# Side-chain swaps in a minibinder against a DUF3830 family protein

The target was a DUF3830 family protein from Bacillaceae.

Target sequence: MKRILITFENGESFPATLKEDKAPQTCEKVWEALPLCSVVRHSRWSGRDLNFAIKSNGLPKRENQTIFTSIGEVVYWRDWPLETDSKVNEVIAMYYGAEHTRSNKGDELVNVFAQIDYTHFELLETVGERIWLNGTEKIKIEKMIENE

Starting binder: MEELLRQMEEVQRQLAALYAAGNLRPDDPELRRLYMELQRLKRAYLAESGASDEDIVQDYTFPTKNGREVFGGFRPRR

Structure prediction before any mutation:
Amino acid sequence: MKRILITFENGESFPATLKEDKAPQTCEKVWEALPLCSVVRHSRWSGRDLNFAIKSNGLPKRENQTIFTSIGEVVYWRDWPLETDSKVNEVIAMYYGAEHTRSNKGDELVNVFAQIDYTHFELLETVGERIWLNGTEKIKIEKMIENE
Amino acid sequence: MEELLRQMEEVQRQLAALYAAGNLRPDDPELRRLYMELQRLKRAYLAESGASDEDIVQDYTFPTKNGREVFGGFRPRR
């Protein structure tokens, strides 16, 4: 089962397992674009939501969608009506609490495509609160190849 | 439409006051309520005016410890 590692500026890292059975295109397009570096910020719309811009290897379609997330869920969002527009902005978000997913345009369906290990939830809350208070940080996402 | 704009400005003032208090948590129920209300007002404004999202100024800032973060607000262009 494919796993990713999400690492914050101060070195905190979060292993997450891809939900390949439920979100195959999202997992594939994100995986094929790794490693990724970005700038993470705290949501002002969706509560306990740490999000960052990405460019995937394509535009995955709606998969495993929800408007309600829980701690440890990693989700993919874009402006869904613009499926073929090269201007489409893509976002990954990491939730550290139960939240209703939103953008500045209202409720937003998101693809749930990965799950952070529950053993890291307390650390995730700590990092989330730090970014809420302090502002943006650099973030890196890379493949974990553990099945050798 | 002027009433919707005044209501949006009032909600934005309340959001700014909530942020300025200095102890706001990201899951604060009043924060969620105000953002949900602002979104409702924006949709009503766009529906009544025929305007698009591009006609609304979406660069609004709120303070953080390390500076100010930019995110979309809700003000029509003048």

All structures here were predicted, and the binding outcomes were computed from them, not measured.

## L24Y and F71Y

With L24Y and F71Y, the binder was predicted to bind more loosely than the start. Tyrosine replaced its loop residue Leu24 and second-strand residue Phe71. Neither design could be placed reliably on the target, so contacts offered no explanation. The start remained the working design.

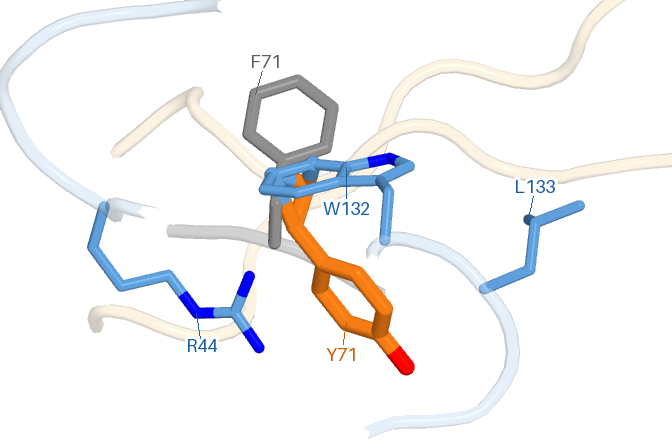
F71Y is overlaid near target Arg44, Trp132 and Leu133, with the old side chain gray, the new one orange and target residues blue. In every panel, a dashed line is a polar contact in that particular model; the text follows the consensus of the predictions, so the two can differ.

## R32V, F71H and F74L

The predicted effect of R32V, F71H and F74L was a reduction in binding. These swaps removed a positive charge from the binder's second helix and shrank strand and loop side chains. The binding geometry stayed uncertain, and the variant was dropped.

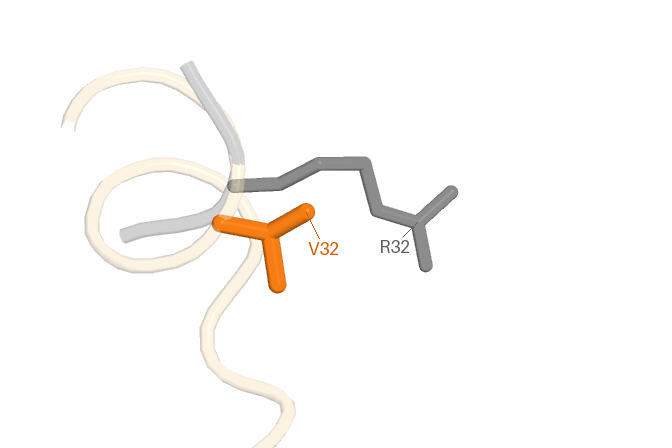
R32V is overlaid, with no target residue close enough to draw.

## Q39E

Had the binder taken on Q39E, binding would have been expected to stay about the same. Glutamate added negative charge to the second helix with little change in shape. There was still no trustworthy pose, and the binder retained Gln39.

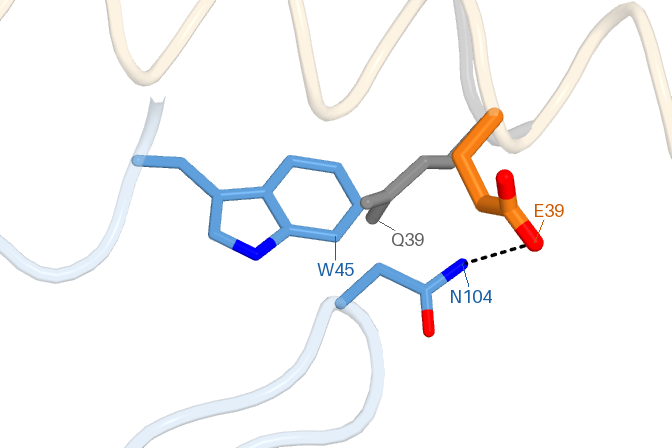
Q39E is overlaid near target Trp45 and Asn104.

## Q39Y, Q58M and R68K

With Q39Y, Q58M and R68K, the binder was predicted to bind more tightly, and this variant became the working design. A credible pose emerged, with binder Tyr39 resting against target Trp45 and Asn104, while binder Met58 and Lys68 made no consistent contact. An aromatic ring plausibly offered packing surface that glutamine and glutamate lacked, although Q39Y was not tested alone.

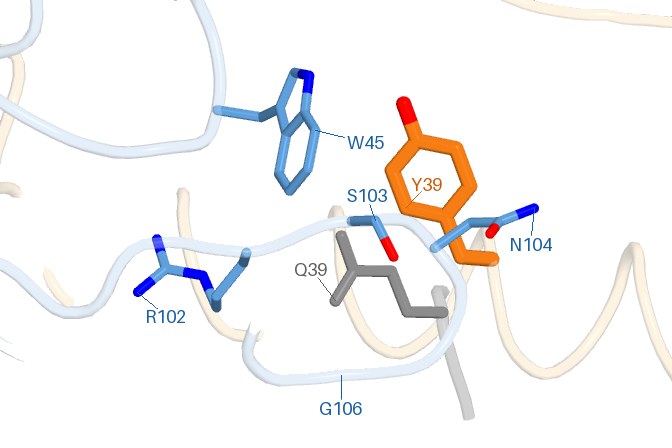
Q39Y is shown with target Trp45, Arg102 and Asn104.

## L31F

Judged against the working design, L31F reduced predicted binding and was discarded. Leu31, on the binder's second helix, had lain against target Trp132, but with phenylalanine the pose became uncertain. Both side chains are hydrophobic, which suggested that size or shape mattered here.

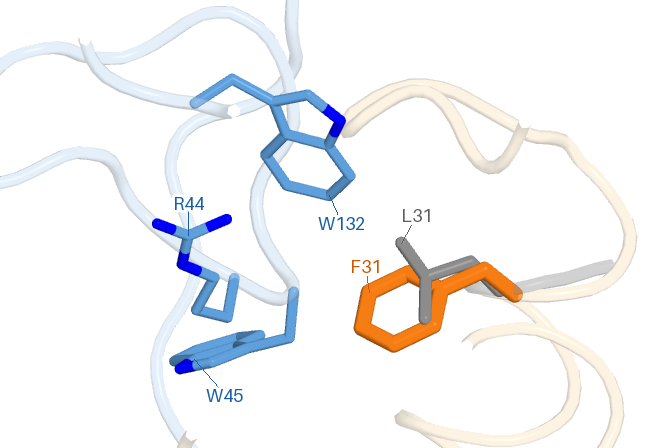
L31F is overlaid on the earlier pose near target Arg44, Trp45 and Trp132.

## D27P and T64S

Adopting D27P and T64S would have meant a large loss of predicted binding. Binder Asp27 had sat near the similarly charged target Glu99, while binder Thr64 grazed target Leu133, Asn134 and Gly135. Despite removing that repulsion, the variant had no dependable pose. Proline may have distorted the binder's loop, but the swaps could not be judged separately.

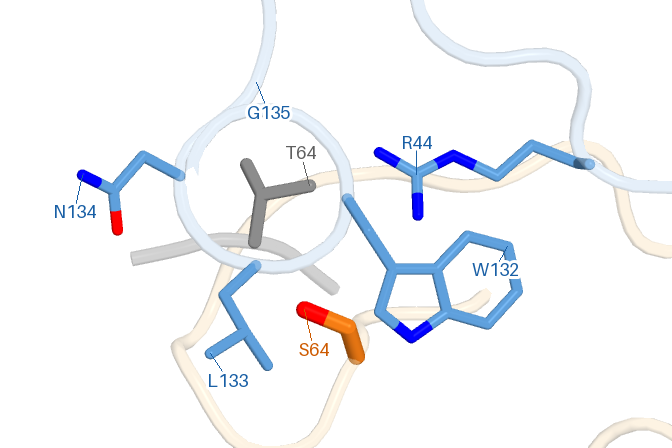
T64S is overlaid on the earlier pose near target Leu133, Asn134 and Gly135.

## L31D and E69N

With L31D and E69N, the binder was predicted to bind far more loosely, and both were rejected. Binder Leu31 had met target Trp132, whereas binder Glu69 had no regular partner. The pose became unreliable, perhaps because burying a carboxylate against tryptophan is costly.

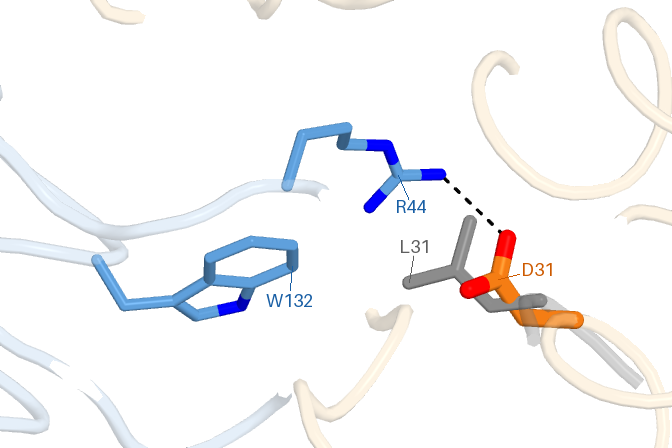
L31D is shown with target Arg44 and Trp132.

## A17D, N66E and F71T

The computed effect of A17D, N66E and F71T was roughly neutral, so the working design stood. Binder positions 17 and 71 lacked persistent contacts before and after. Binder Glu66 gave up the packing that Asn66 had made with target Asn134, apparently at little net cost.

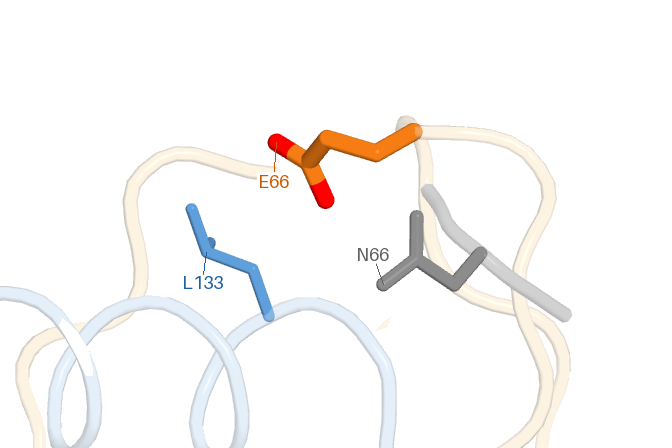
N66E is overlaid near target Leu133.

## Y19F, T64Q and K65T

Taking on Y19F, T64Q and K65T would have weakened predicted binding. Binder Tyr19 had brushed target Arg44, while binder Thr64 and Lys65 skimmed the target around Leu133. The variant could not be positioned with confidence, and such light contacts did not reveal which swap mattered.

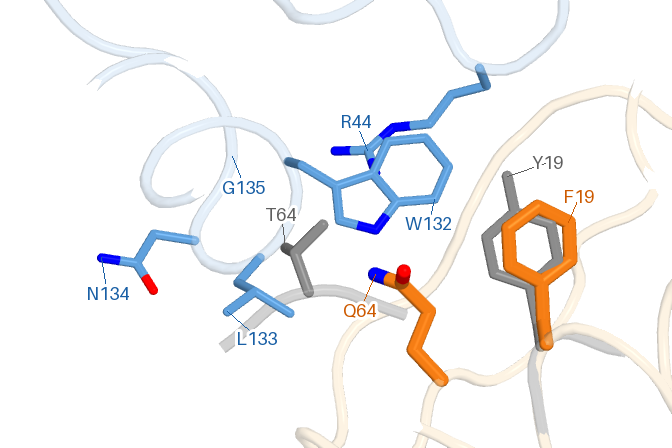
T64Q and Y19F are overlaid on the earlier pose near target Arg44, Trp132 and Leu133.

## D27Y and T64F

With D27Y and T64F, the binder was modelled as binding more loosely, and neither was kept. Bulky rings replaced binder Asp27, near target Glu99, and binder Thr64, beside target Leu133 to Gly135. Crowding was a possible cause, but no reliable pose remained to confirm it.

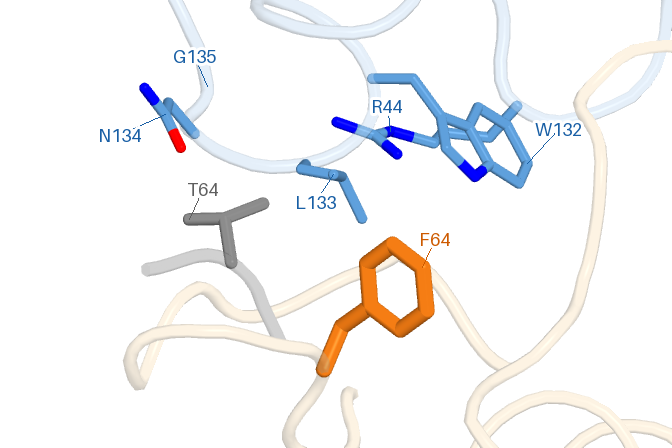
T64F is overlaid on the earlier pose near target Leu133, Asn134 and Gly135.

## Y19I

The predicted effect of Y19I was about neutral, and Tyr19 stayed in the binder's first helix. Isoleucine lost the glancing contact with target Arg44. Elsewhere, binder Thr64 gained a hydrogen bond to the backbone of target Asn134, while binder Arg43 lost its bond to that of target Asn104, possibly an even trade.

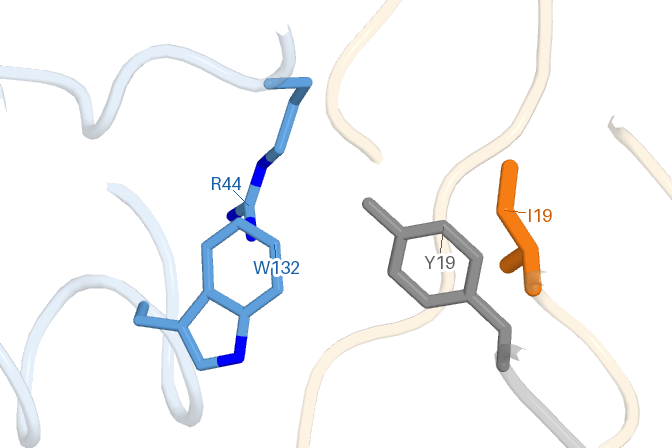
Y19I is shown with target Arg44 and Trp132.

## P26E, K65E and N66D

Had the binder acquired P26E, K65E and N66D, predicted binding would have fallen sharply. Its loop residues had all touched the target: Pro26 at His42 and Trp132, Lys65 faintly at Leu133, and Asn66 at Asn134. No convincing pose survived. Losing proline's compact ring or adding so much negative charge could have been responsible.

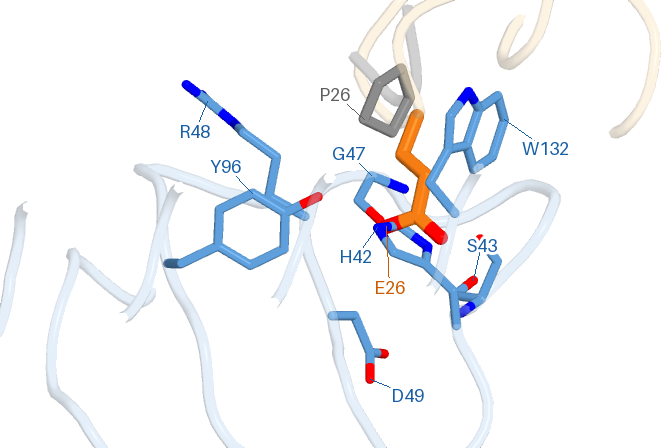
P26E is overlaid on the earlier pose near target His42, Arg48 and Trp132.

## F62Y and F71W

With F62Y and F71W, the variant was predicted to bind much like the working design and was not adopted. Unlike the phenylalanines, binder Tyr62 and Trp71 leaned on target Arg44, with Tyr62 also hydrogen-bonding to it. Other contacts formed too, but binder Tyr39 left target Trp45 and binder Arg43 lost its bond to target Asn104, perhaps cancelling the gains.

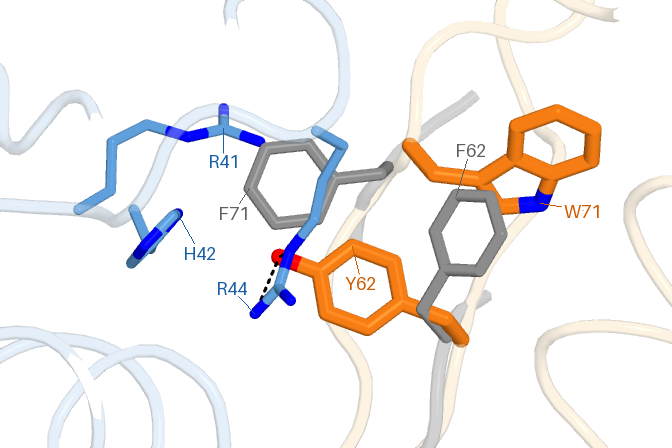
F71W and F62Y are shown with target Arg41, His42 and Arg44.

## L24V and F71E

The effect of L24V and F71E was an improvement in predicted binding, and both entered the working design. Binder Val24 kept leucine's backbone hydrogen bond to target Trp132 but not its packing. Binder Glu71 just reached target Arg41 and Arg44, whose positive charges may have suited it.

The pose also shifted. Binder Arg25 and Arg32 formed salt bridges with target Glu129 and Glu99, respectively, and binder Asp27 no longer sat near Glu99. Better charge pairing across the interface may therefore have contributed.

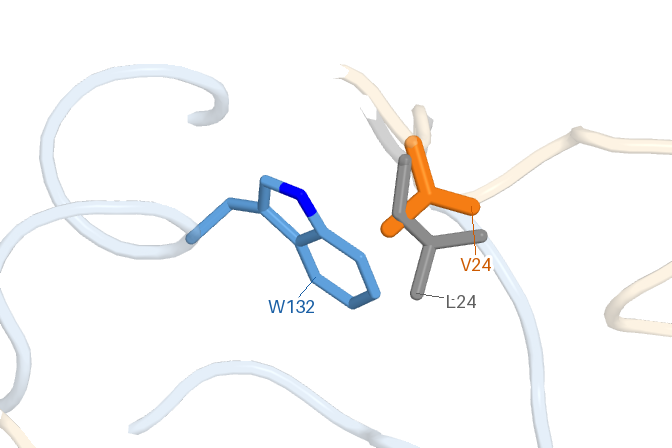
L24V is shown with target Trp132.

## P26I and L31F

Accepting P26I and L31F would have brought a large predicted loss of binding. Binder Pro26 had nestled against target His42, Arg48 and Trp132, with binder Leu31 on the same tryptophan. The placement again became doubtful, suggesting that this patch tolerated little reshaping, even by hydrophobic residues.

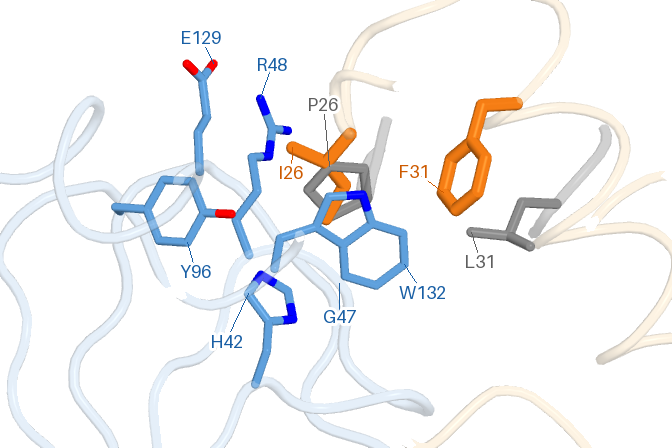
P26I and L31F are shown with target His42, Arg48 and Trp132.

## K42I and M58L

With K42I and M58L, the binder was predicted to bind more loosely, so the working design stood. Binder Lys42, in the second helix, had hydrogen-bonded to the backbone of target Asn104, whereas isoleucine only grazed that residue and target Trp45. Binder Leu58 kept methionine's contact with Asn104 and added Trp45, but the extra packing brought no net benefit.

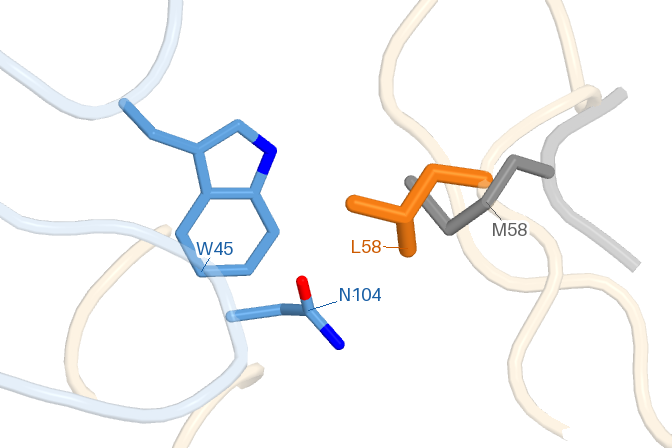
M58L is shown with target Trp45 and Asn104.

## K42I and E54D

Judged against the working design, K42I and E54D greatly improved predicted binding, and both were carried forward. Binder Ile42 now packed against target Asn104 in place of lysine's hydrogen bond, while binder position 54 had no lasting contact either way.

Binder Tyr19 gained a hydrogen bond to target Arg44, binder Tyr39 bonded to the backbone of target Trp45, and binder Val24 settled against target Trp132. Binder Met36, Leu38 and Met58 lost some packing. Since K42I had fared poorly alongside M58L, its value seemed to depend on context.

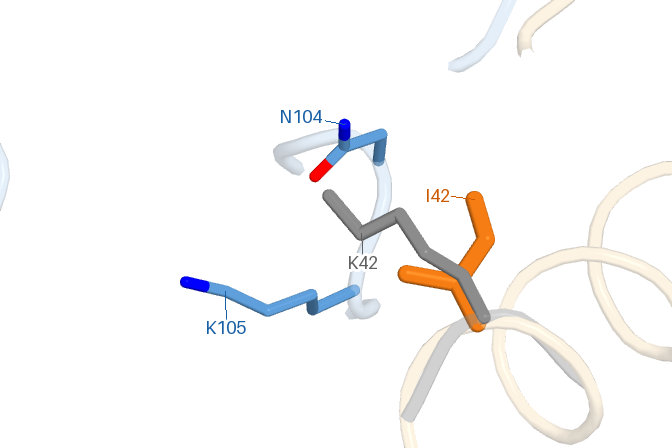
K42I is overlaid near target Asn104 and Lys105.

## Y35Q and D53N

Had the binder taken on Y35Q and D53N, predicted binding would have dropped steeply. Binder Tyr35 had lain against target Arg44 and Trp45; glutamine kept the Trp45 contact but exchanged the Arg44 packing for a hydrogen bond to its backbone. Binder Asn53 escaped repulsion from target Asp79 but lost the salt bridge to target Lys105. The recent gains at binder Tyr19, Val24 and Tyr39 also vanished. The missing ring, the missing charge or both may have mattered.

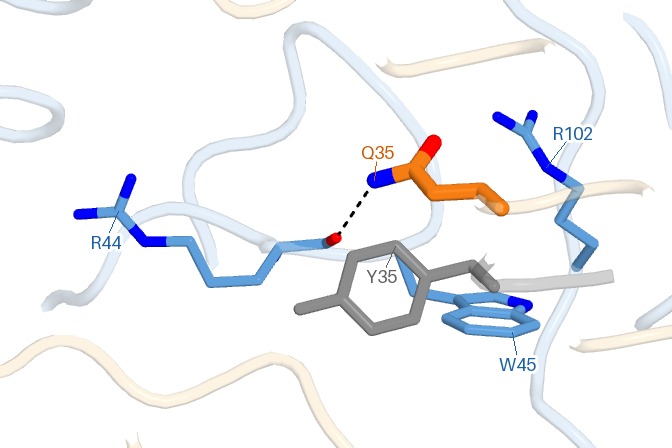
Y35Q is shown with target Arg44, Trp45 and Arg102.

## Q12N

With Q12N, the binder was predicted to bind more tightly, and the swap was kept. Neither amide at this first-helix position consistently touched the target, so the contacts did not explain the gain.

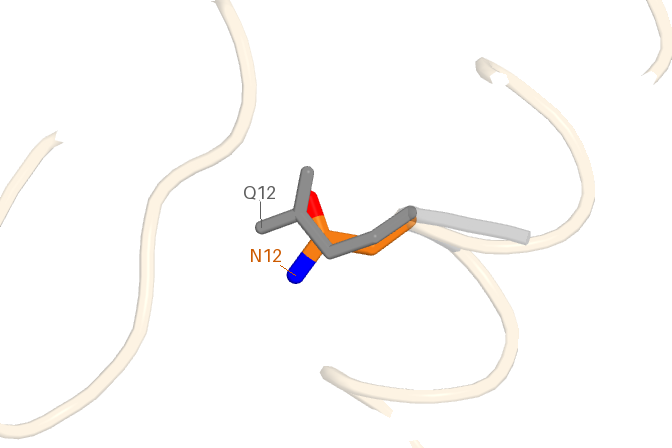
Q12N is shown with no target residue close enough to draw.

## What the predictions favored

The best design carried Q12N, L24V, Q39Y, K42I, E54D, Q58M, R68K and F71E. It had a confidently modelled interface and far better predicted binding than the start.

Final binder: MEELLRQMEEVNRQLAALYAAGNVRPDDPELRRLYMELYRLIRAYLAESGASDDDIVMDYTFPTKNGKEVEGGFRPRR

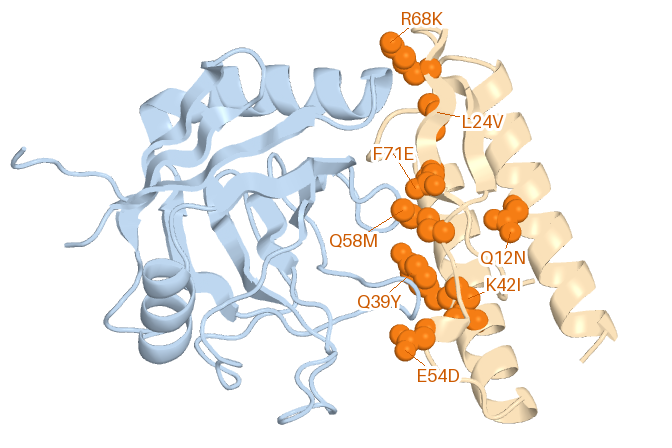
The final complex shows the target in pale blue, the binder in pale orange and side chains differing from the start as orange spheres.

Around target Trp132, the predictions favored modestly sized nonpolar binder residues: Val24, Pro26 and Leu31. Along target Arg44 and Trp45, they favored binder tyrosines at 19, 35 and 39, which supplied packing and hydrogen bonds. Hydrophobic binder Ile42 met target Asn104, and the small, polar binder Thr64 bonded to the backbone of target Leu133. Complementary charges completed the final interface, with binder Arg25, Asp27 and Asp53 pairing with target Glu129, Arg48 and Lys105, respectively.

The predictions argued against phenylalanine at binder position 31. Less directly, because those swaps came in groups, they discouraged aspartate there, replacing binder Pro26, Asp27 or Thr64, and giving up binder Tyr35 and Asp53 together.